# Antibody design against a DUF3887 domain-containing protein

Target, a DUF3887 domain-containing protein: MKTPFALLLLGSLLAFTPATTFAQTKQPVPELINQGLNAYAQSGLNTALQIWLQNSLLDRGTLLRGELAALKQADATYGLFESGEVMHVAIITPRVTRVYLVLYYERAPLWAWFDLYKTRSGHQVISDVFFSPKVQVILPADVSGL

Starting antibody Fv, with heavy and light chains each numbered sequentially: VH: EVQLVESGGGLVQPGGSLRLSCAASGFTFSYSFLSWVRQAPGKGLEWVSVIDINGSTSYADSVKGRFTISRHNSKNTLYLQMNSLRAEDTAVYYCARTKNDSLVWGQGTTVTVSS VL: DIVMTQSPSFLSASVGDRVTITCRASQGIDDDLAWYQQKPGKAPKLLIYAASRLESGVPSRFSGSGSGTEFTLTISSLQPEDFATYYCQQSYEVPPMTFGQGTKLEIK

Backbone model:
Amino acid sequence: MKTPFALLLLGSLLAFTPATTFAQTKQPVPELINQGLNAYAQSGLNTALQIWLQNSLLDRGTLLRGELAALKQADATYGLFESGEVMHVAIITPRVTRVYLVLYYERAPLWAWFDLYKTRSGHQVISDVFFSPKVQVILPADVSGL
Amino acid sequence: EVQLVESGGGLVQPGGSLRLSCAASGFTFSYSFLSWVRQAPGKGLEWVSVIDINGSTSYADSVKGRFTISRHNSKNTLYLQMNSLRAEDTAVYYCARTKNDSLVWGQGTTVTVSS
Amino acid sequence: DIVMTQSPSFLSASVGDRVTITCRASQGIDDDLAWYQQKPGKAPKLLIYAASRLESGVPSRFSGSGSGTEFTLTISSLQPEDFATYYCQQSYEVPPMTFGQGTKLEIK
């Protein structure tokens, strides 16, 4: 015999409210991220990097070359890039947003975060990037569900 | 099937103007970098101009201030407006899209600048 | 601008020969190099991208190698349809994209 349904009815009312709250809390994906993902799929990695790094102090210099090592290796060894998916958008400060994403290749995924900085003119630029084959290196434990 | 079809070439006098068009299909035009590359008779390939997905443009020094690249994403069409034409602009003009950081080419259209 | 220099400018060879064409960049370009084939009156056709990656539909007798400043296109056993002009092109620093001057491959 199941427990009294009166308790289930209270639980049903609470479940109704959380679904609406979750939909309202999603942050929009910065256009620069999606533009680069679409350029990667259609045109290639260097084309995507031109989009992502526009107006950025990052370039193909020593610091960025170290940060891009996993990306270059994935592009060379994981098969063709297919698409990317934004997993989470975190507002770190009013001017700094961290975007967590996965890059899907034919043979394996690559995990990443991008930091975007809003300049005083209102433009967003990518201020830092990081790539890893390991999801735990990229996502906080409470976001990854691990 | 990817297609890039150039048109608008022809004979023009020095100082004249001409507008090239490139009709594209078989790929997502709005997500693609697009270029014009030219080849003078019996010569090699010379990059002319590129336009990115946001409409930002770049030009070879030999054409700056005279040529304008543009795109119309809803029509899947790339353009090259050529003004103040010179004899050295005589070439086959190719439209190209970037794929894997390399070029996929149209058939070309011939521009002849001669008095 | 990155200058791309091909050698040789002309190459004469017989069907069945192994053919090698080189391309040198004026600075390091990692593996950001493409090879194109162009037949008379036709548009260039992509053969190799990323220095060594064979484009879909290109015969396996074509191969590319190299990184940094020196790159090689090899045709392992030349066929009649391979007589054409070959161009290399860097995609490391774009714009401007720059091309080698071309290598004309002729029969005999």

All structures and outcomes here are computed predictions, and none has been tested in the laboratory.

## The light chain's edge and the heavy CDR-H3 loop

Trial 1, light R53L, leaves predicted binding about where it was. Light Arg53 in CDR-L2 only grazes target Asp75, Ala76 and Leu80, and leucine finds no lasting contact, which suggests the arginine contributes little. The starting antibody remains the working design.

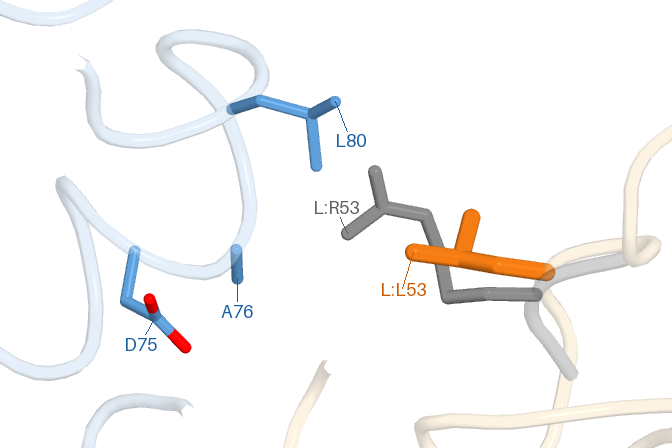
Light R53L beside target Asp75, Ala76 and Leu80, with the old side chain gray, the new one orange and target residues blue. Throughout, dashed lines are the polar contacts of just the one model drawn; the text follows the consensus of the predictions, so the two can differ.

Trial 2 pairs heavy T98Y with light D32L and is predicted to bind more tightly. In CDR-H3, Thr98 rests against target Ser43 and hydrogen bonds to it through the backbone. Tyrosine gives up that bond, but its larger side chain covers both Ser43 and Thr47. In CDR-L1, leucine merely touches target Asn46, where Asp32 had a hydrogen bond as well as a salt bridge to target Arg60. Heavy Asp101 also loses a hydrogen bond to target Thr47. This trial alone cannot divide the credit, and both mutations enter the working design.

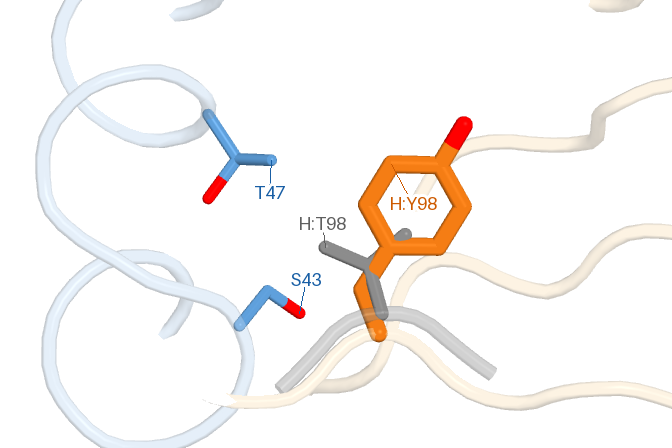
Heavy T98Y with target Ser43 and Thr47.

## The heavy chain around target Gln42 to Thr47

Trial 3 combines heavy T28G and heavy D101E, and the pair is expected to hurt badly. In the working design, Thr28 of CDR-H1 lies against target Gln42 and bonds to it through the backbone. Asp101 of CDR-H3 shares a backbone hydrogen bond with target Ser43, sits against Gly44 and Asn46, and bonds to the backbone of Leu45, Asn46 and Thr47. It appears to cap the start of a helix, where exposed amide groups welcome a negative charge. The variant cannot be placed reliably on the target. Glutamate may be too long for the cap, although glycine could also loosen CDR-H1. Neither is kept.

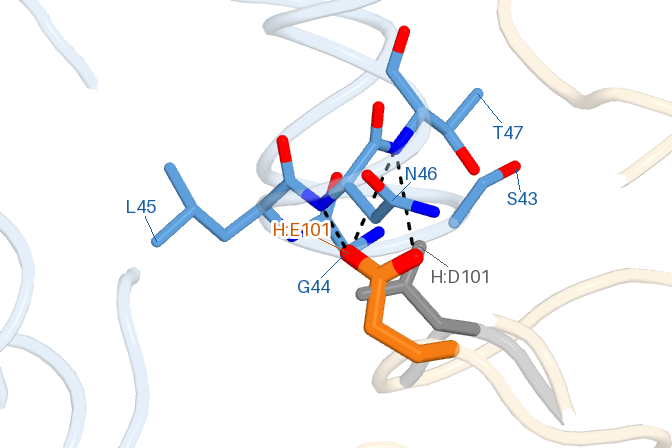
Heavy D101E with target Ser43 through Thr47.

With heavy S32H, trial 4 is predicted to bind far more weakly. Ser32 in CDR-H1 only brushes target Gln42 and Ser43, whereas histidine presses against Gln42 and hydrogen bonds to it. Heavy Asp101 regains its bond to target Thr47, but heavy Thr28 and Arg97 both lose their hold on Gln42. The bulky ring seems to gain its contact at its neighbors' expense, so serine stays.

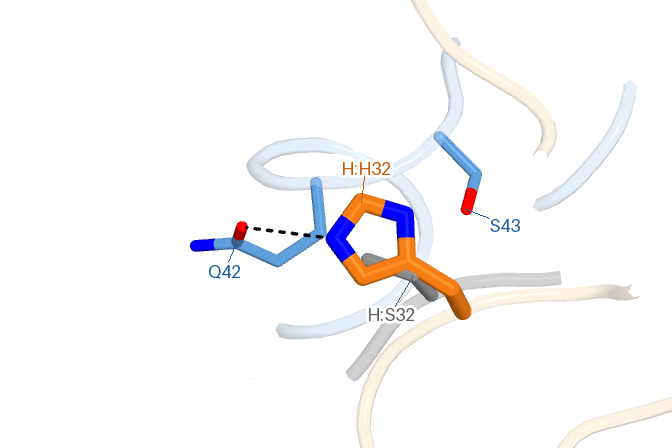
Heavy S32H with target Gln42 and Ser43.

Heavy Y31L, in trial 5, is expected to hurt. Tyr31 in CDR-H1 spans target Asn38 and Gln42, while leucine reaches only Asn38. Heavy Thr28 also lets go of Gln42, and heavy Phe33 loses its backbone bond to target Ser43, although heavy Asp101 picks up the bond to target Thr47. The broad aromatic ring probably helps seat the whole loop, and it is retained.

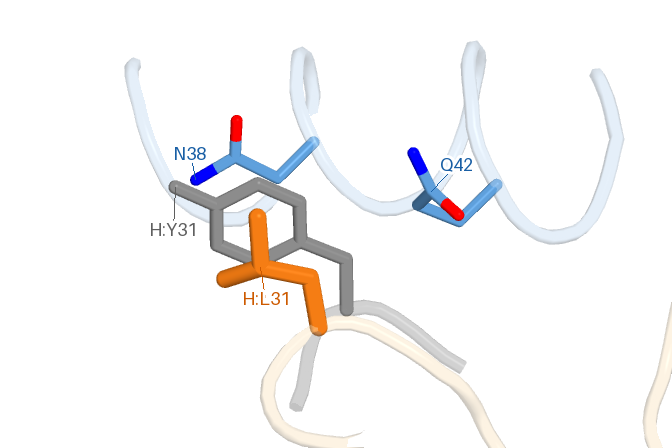
Heavy Y31L with target Asn38 and Gln42.

Trial 6 makes heavy D101S, and predicted binding is much weaker. Aspartate's network along target Ser43 to Thr47 gives way to a complex with no dependable arrangement. Serine can hydrogen bond, but it is shorter and uncharged, and presumably cannot satisfy the same stretch of backbone. The working design keeps aspartate.

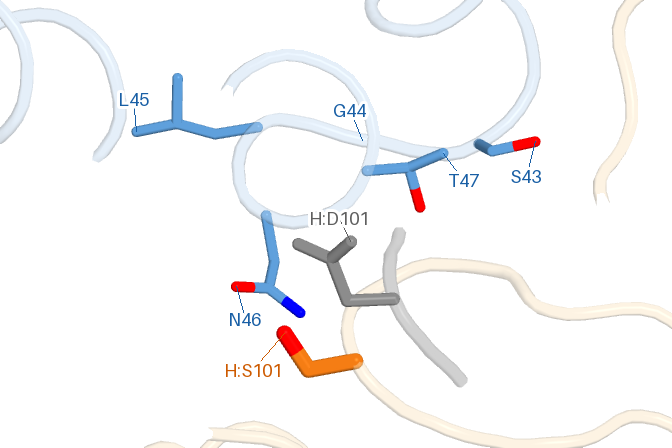
Heavy D101S with target Ser43 through Thr47.

In trial 7, heavy T28R makes no appreciable difference to predicted binding. Arginine leans on target Gln42 and forms the same backbone hydrogen bond as threonine. A bond made by the main chain plausibly tolerates either side chain. The mutation is not carried forward.

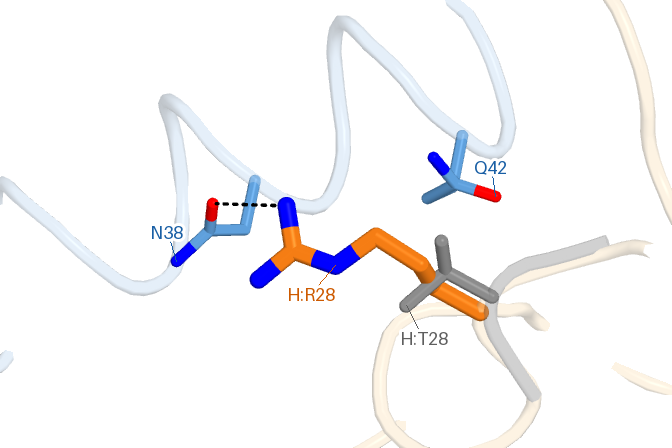
Heavy T28R with target Asn38 and Gln42.

## Target Asn46 and the nearby basic residues

Trial 8, light L32D, is predicted to bind more tightly. Where leucine simply touches target Asn46, the restored aspartate hydrogen bonds to it and forms salt bridges with target Arg60 and Lys72. New contacts also join heavy Phe33 to target Gln50, heavy Asp101 to target Leu45, and light Asp30 to target Lys72. This polar, positively charged patch seems better suited to a carboxylate than to a hydrocarbon. With the reversion adopted, the working design differs from the start only by heavy T98Y, so the gain in trial 2 can be credited to that tyrosine.

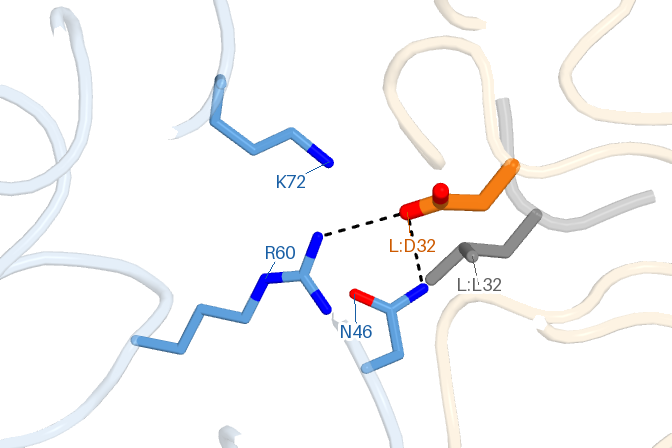
Light L32D with target Asn46, Arg60 and Lys72.

Trial 9 introduces heavy D101L, which is expected to hurt severely. Aspartate nestles against target Gly44, Leu45 and Asn46 while bonding to the adjoining backbone, but the leucine variant has no trustworthy position on the target. Leucine branches much as aspartate does, yet its side chain cannot accept hydrogen bonds, so shape alone is apparently insufficient. It is discarded.

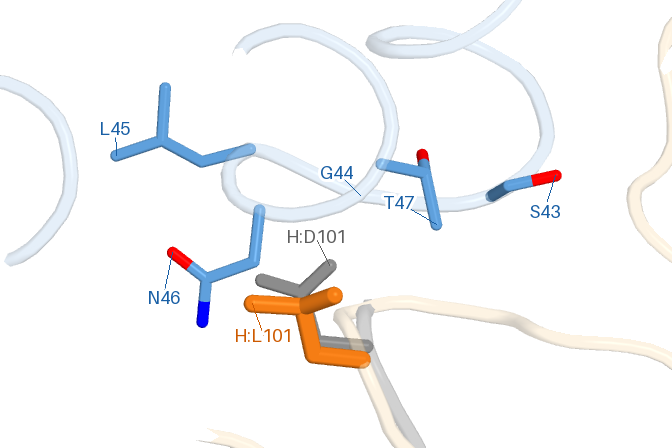
Heavy D101L, laid onto the earlier design's pose, with target Ser43 through Thr47.

## The helix face at target Gln50 and Ile51

For heavy D52F in trial 10, the prediction is far weaker binding. Asp52 in CDR-H2 sits against target Ile51, and phenylalanine meets target Gln50 instead. Heavy Asn54 switches its hydrogen bond from target Gln35 to target Gln54, and a backbone bond to target Ser43 passes from heavy Phe33 to heavy Tyr98. These shifts suggest that the large ring pushes the surrounding loops out of register. Asp52 stays.

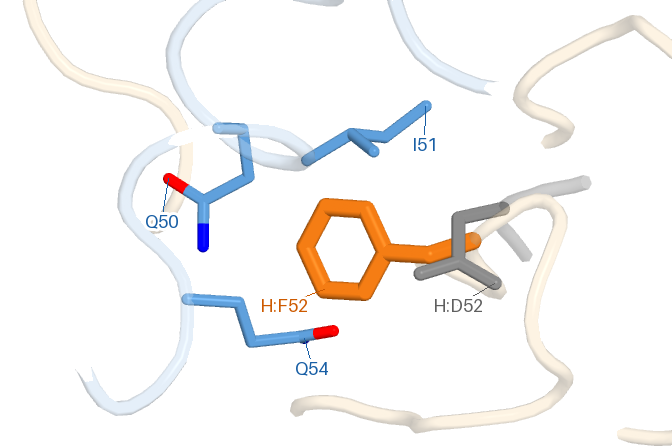
Heavy D52F with target Gln50, Ile51 and Gln54.

Light P95S, in trial 11, is expected to help. Pro95 in CDR-L3 hardly reaches target Gln50, whereas serine hydrogen bonds to it. Light Val94 also comes against Gln50, while heavy Phe33 loses that contact. Serine offers the glutamine a polar partner and, by removing proline's rigid ring, may let the loop settle closer. The mutation joins the working design.

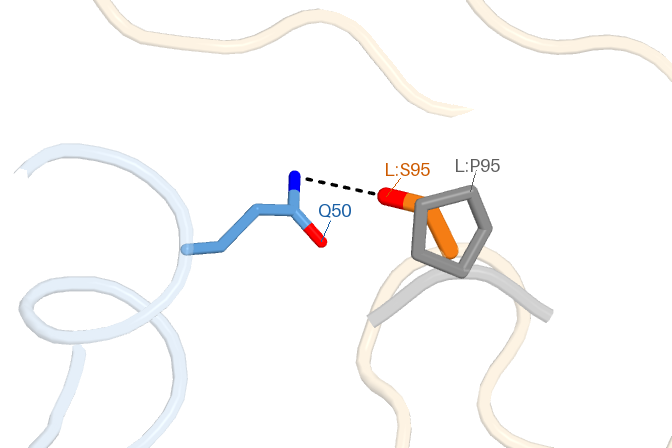
Light P95S with target Gln50.

## The surface toward target Arg60, Asp75 and Leu80

Trial 12, light Y49N, is predicted to bind about as well as the working design. This framework tyrosine skims target Leu80, and asparagine makes no consistent contact. Light Arg53 also loses a hydrogen bond to the backbone of target Ala76, again suggesting that this edge matters little. Tyrosine is kept.

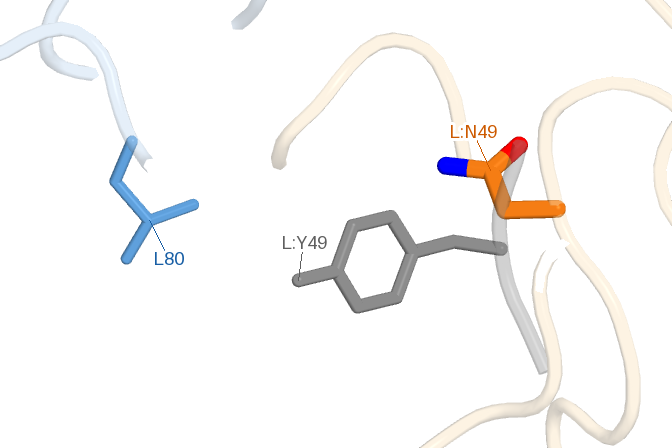
Light Y49N with target Leu80.

Heavy D101H and light Y92E come together in trial 13, which is predicted to bind more weakly. Histidine trades aspartate's network at target Ser43 to Thr47 for a hydrogen bond to target Asp75. In CDR-L3, glutamate keeps Tyr92's backbone bond to target Arg60 and replaces the ring's contact with a salt bridge, but light Asp32 loses its own bridge to that arginine. Given the other substitutions of heavy Asp101, the lost cap is the likely cost, though the mutations are not separated here. Both are dropped.

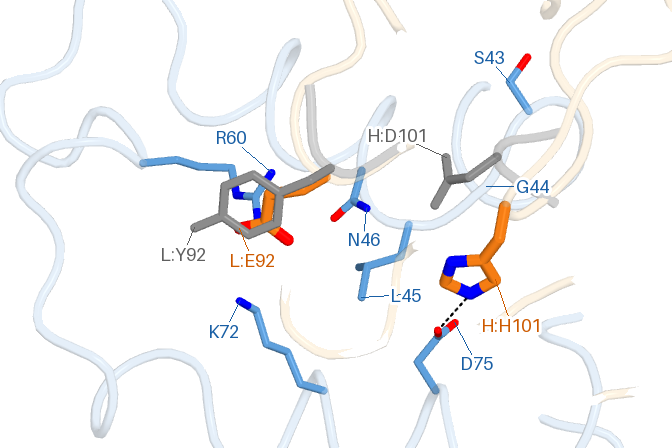
Heavy D101H and light Y92E with target Ser43 through Asn46, Arg60, Lys72 and Asp75.

## The heavy chain at target Gln42 and Gln35

Heavy R97H, in trial 14, is expected neither to help nor to hurt. Arg97 in CDR-H3 hydrogen bonds to the backbone of target Gln42, a residue that histidine scarcely reaches. Heavy Phe27 takes over from heavy Thr28 in lying against Gln42. The arginine's bond may be dispensable, or this rearrangement may offset its loss. The working design is unchanged.

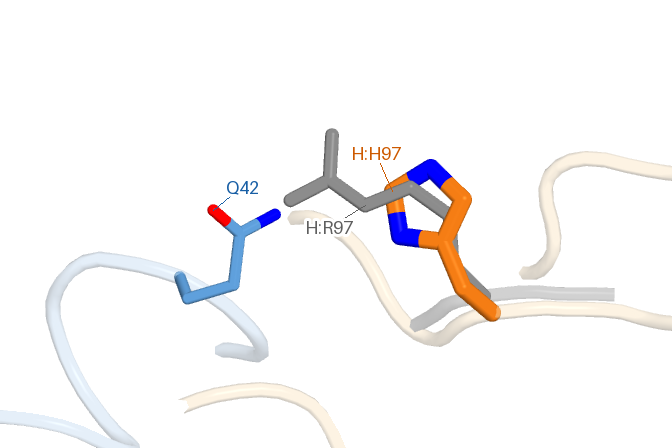
Heavy R97H with target Gln42.

Trial 15 makes heavy N54Q, and predicted binding holds roughly level. Asn54 in CDR-H2 hydrogen bonds to target Gln35. The longer glutamine preserves that bond, adds another to target Gln54, and rests against target Gln35 and Ile51. The contacts do not explain why this brings no gain, and asparagine stays.

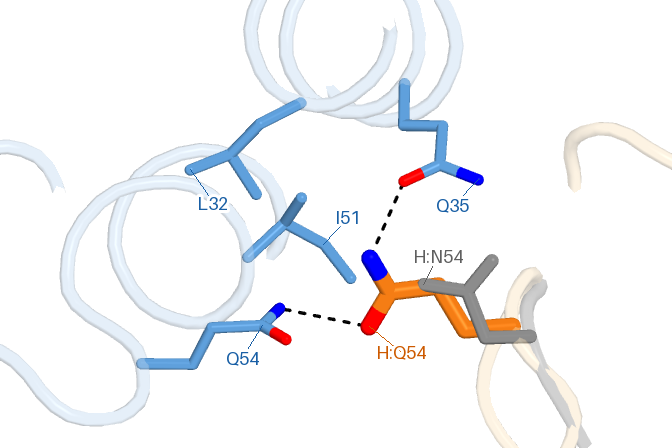
Heavy N54Q with target Leu32, Gln35, Ile51 and Gln54.

Trial 16, heavy N54Y, is predicted to bind more weakly. Tyrosine keeps asparagine's hydrogen bond to target Gln35 and also lies against Gln35 and Ile51, while light Asp30 gains a salt bridge to target Arg60. Nothing in these contacts accounts for the decline, though a rigid ring may be harder to accommodate than either amide. The mutation is set aside.

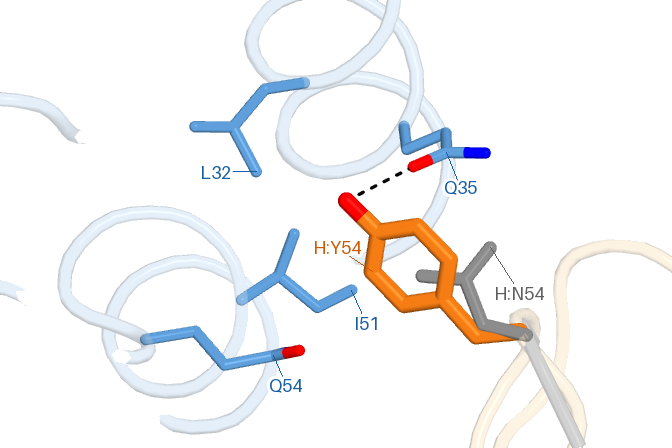
Heavy N54Y with target Leu32, Gln35, Ile51 and Gln54.

## The whole interface

The best design overall is the working design from trial 11, which carries heavy T98Y and light P95S and is predicted to bind far more tightly than the start, with a confidently modelled interface.

Its sequence: VH: EVQLVESGGGLVQPGGSLRLSCAASGFTFSYSFLSWVRQAPGKGLEWVSVIDINGSTSYADSVKGRFTISRHNSKNTLYLQMNSLRAEDTAVYYCARYKNDSLVWGQGTTVTVSS VL: DIVMTQSPSFLSASVGDRVTITCRASQGIDDDLAWYQQKPGKAPKLLIYAASRLESGVPSRFSGSGSGTEFTLTISSLQPEDFATYYCQQSYEVSPMTFGQGTKLEIK

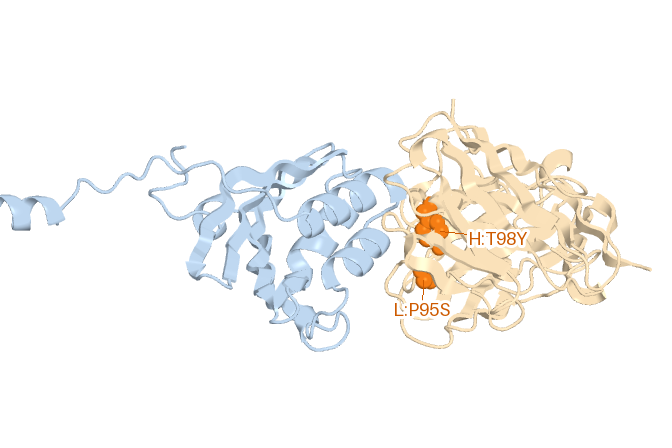
The whole final complex, with the target pale blue, the binder pale orange and side chains that differ from the start as orange spheres.

Above all, the predictions favor aspartate at heavy 101, facing the backbone of target Leu45 to Thr47, since every variant that replaces it fares worse. Around it they favor tyrosine at heavy 98 over target Ser43 and Thr47, and tyrosine at heavy 31 across target Asn38 and Gln42. From the light chain they favor polar partners: aspartate at 32 for target Asn46 and Arg60, and serine at 95 for target Gln50.

They argue against bulky rings at heavy 32, 52 and 54, and against leucine at heavy 31, heavy 101 or light 32. Light 49 and 53 and heavy 28 and 97 tolerate the single mutations tried, without predicted benefit. Extra contacts alone are a poor guide to predicted affinity on this target, especially when they displace the heavy chain's existing hold on target Gln42 and Ser43.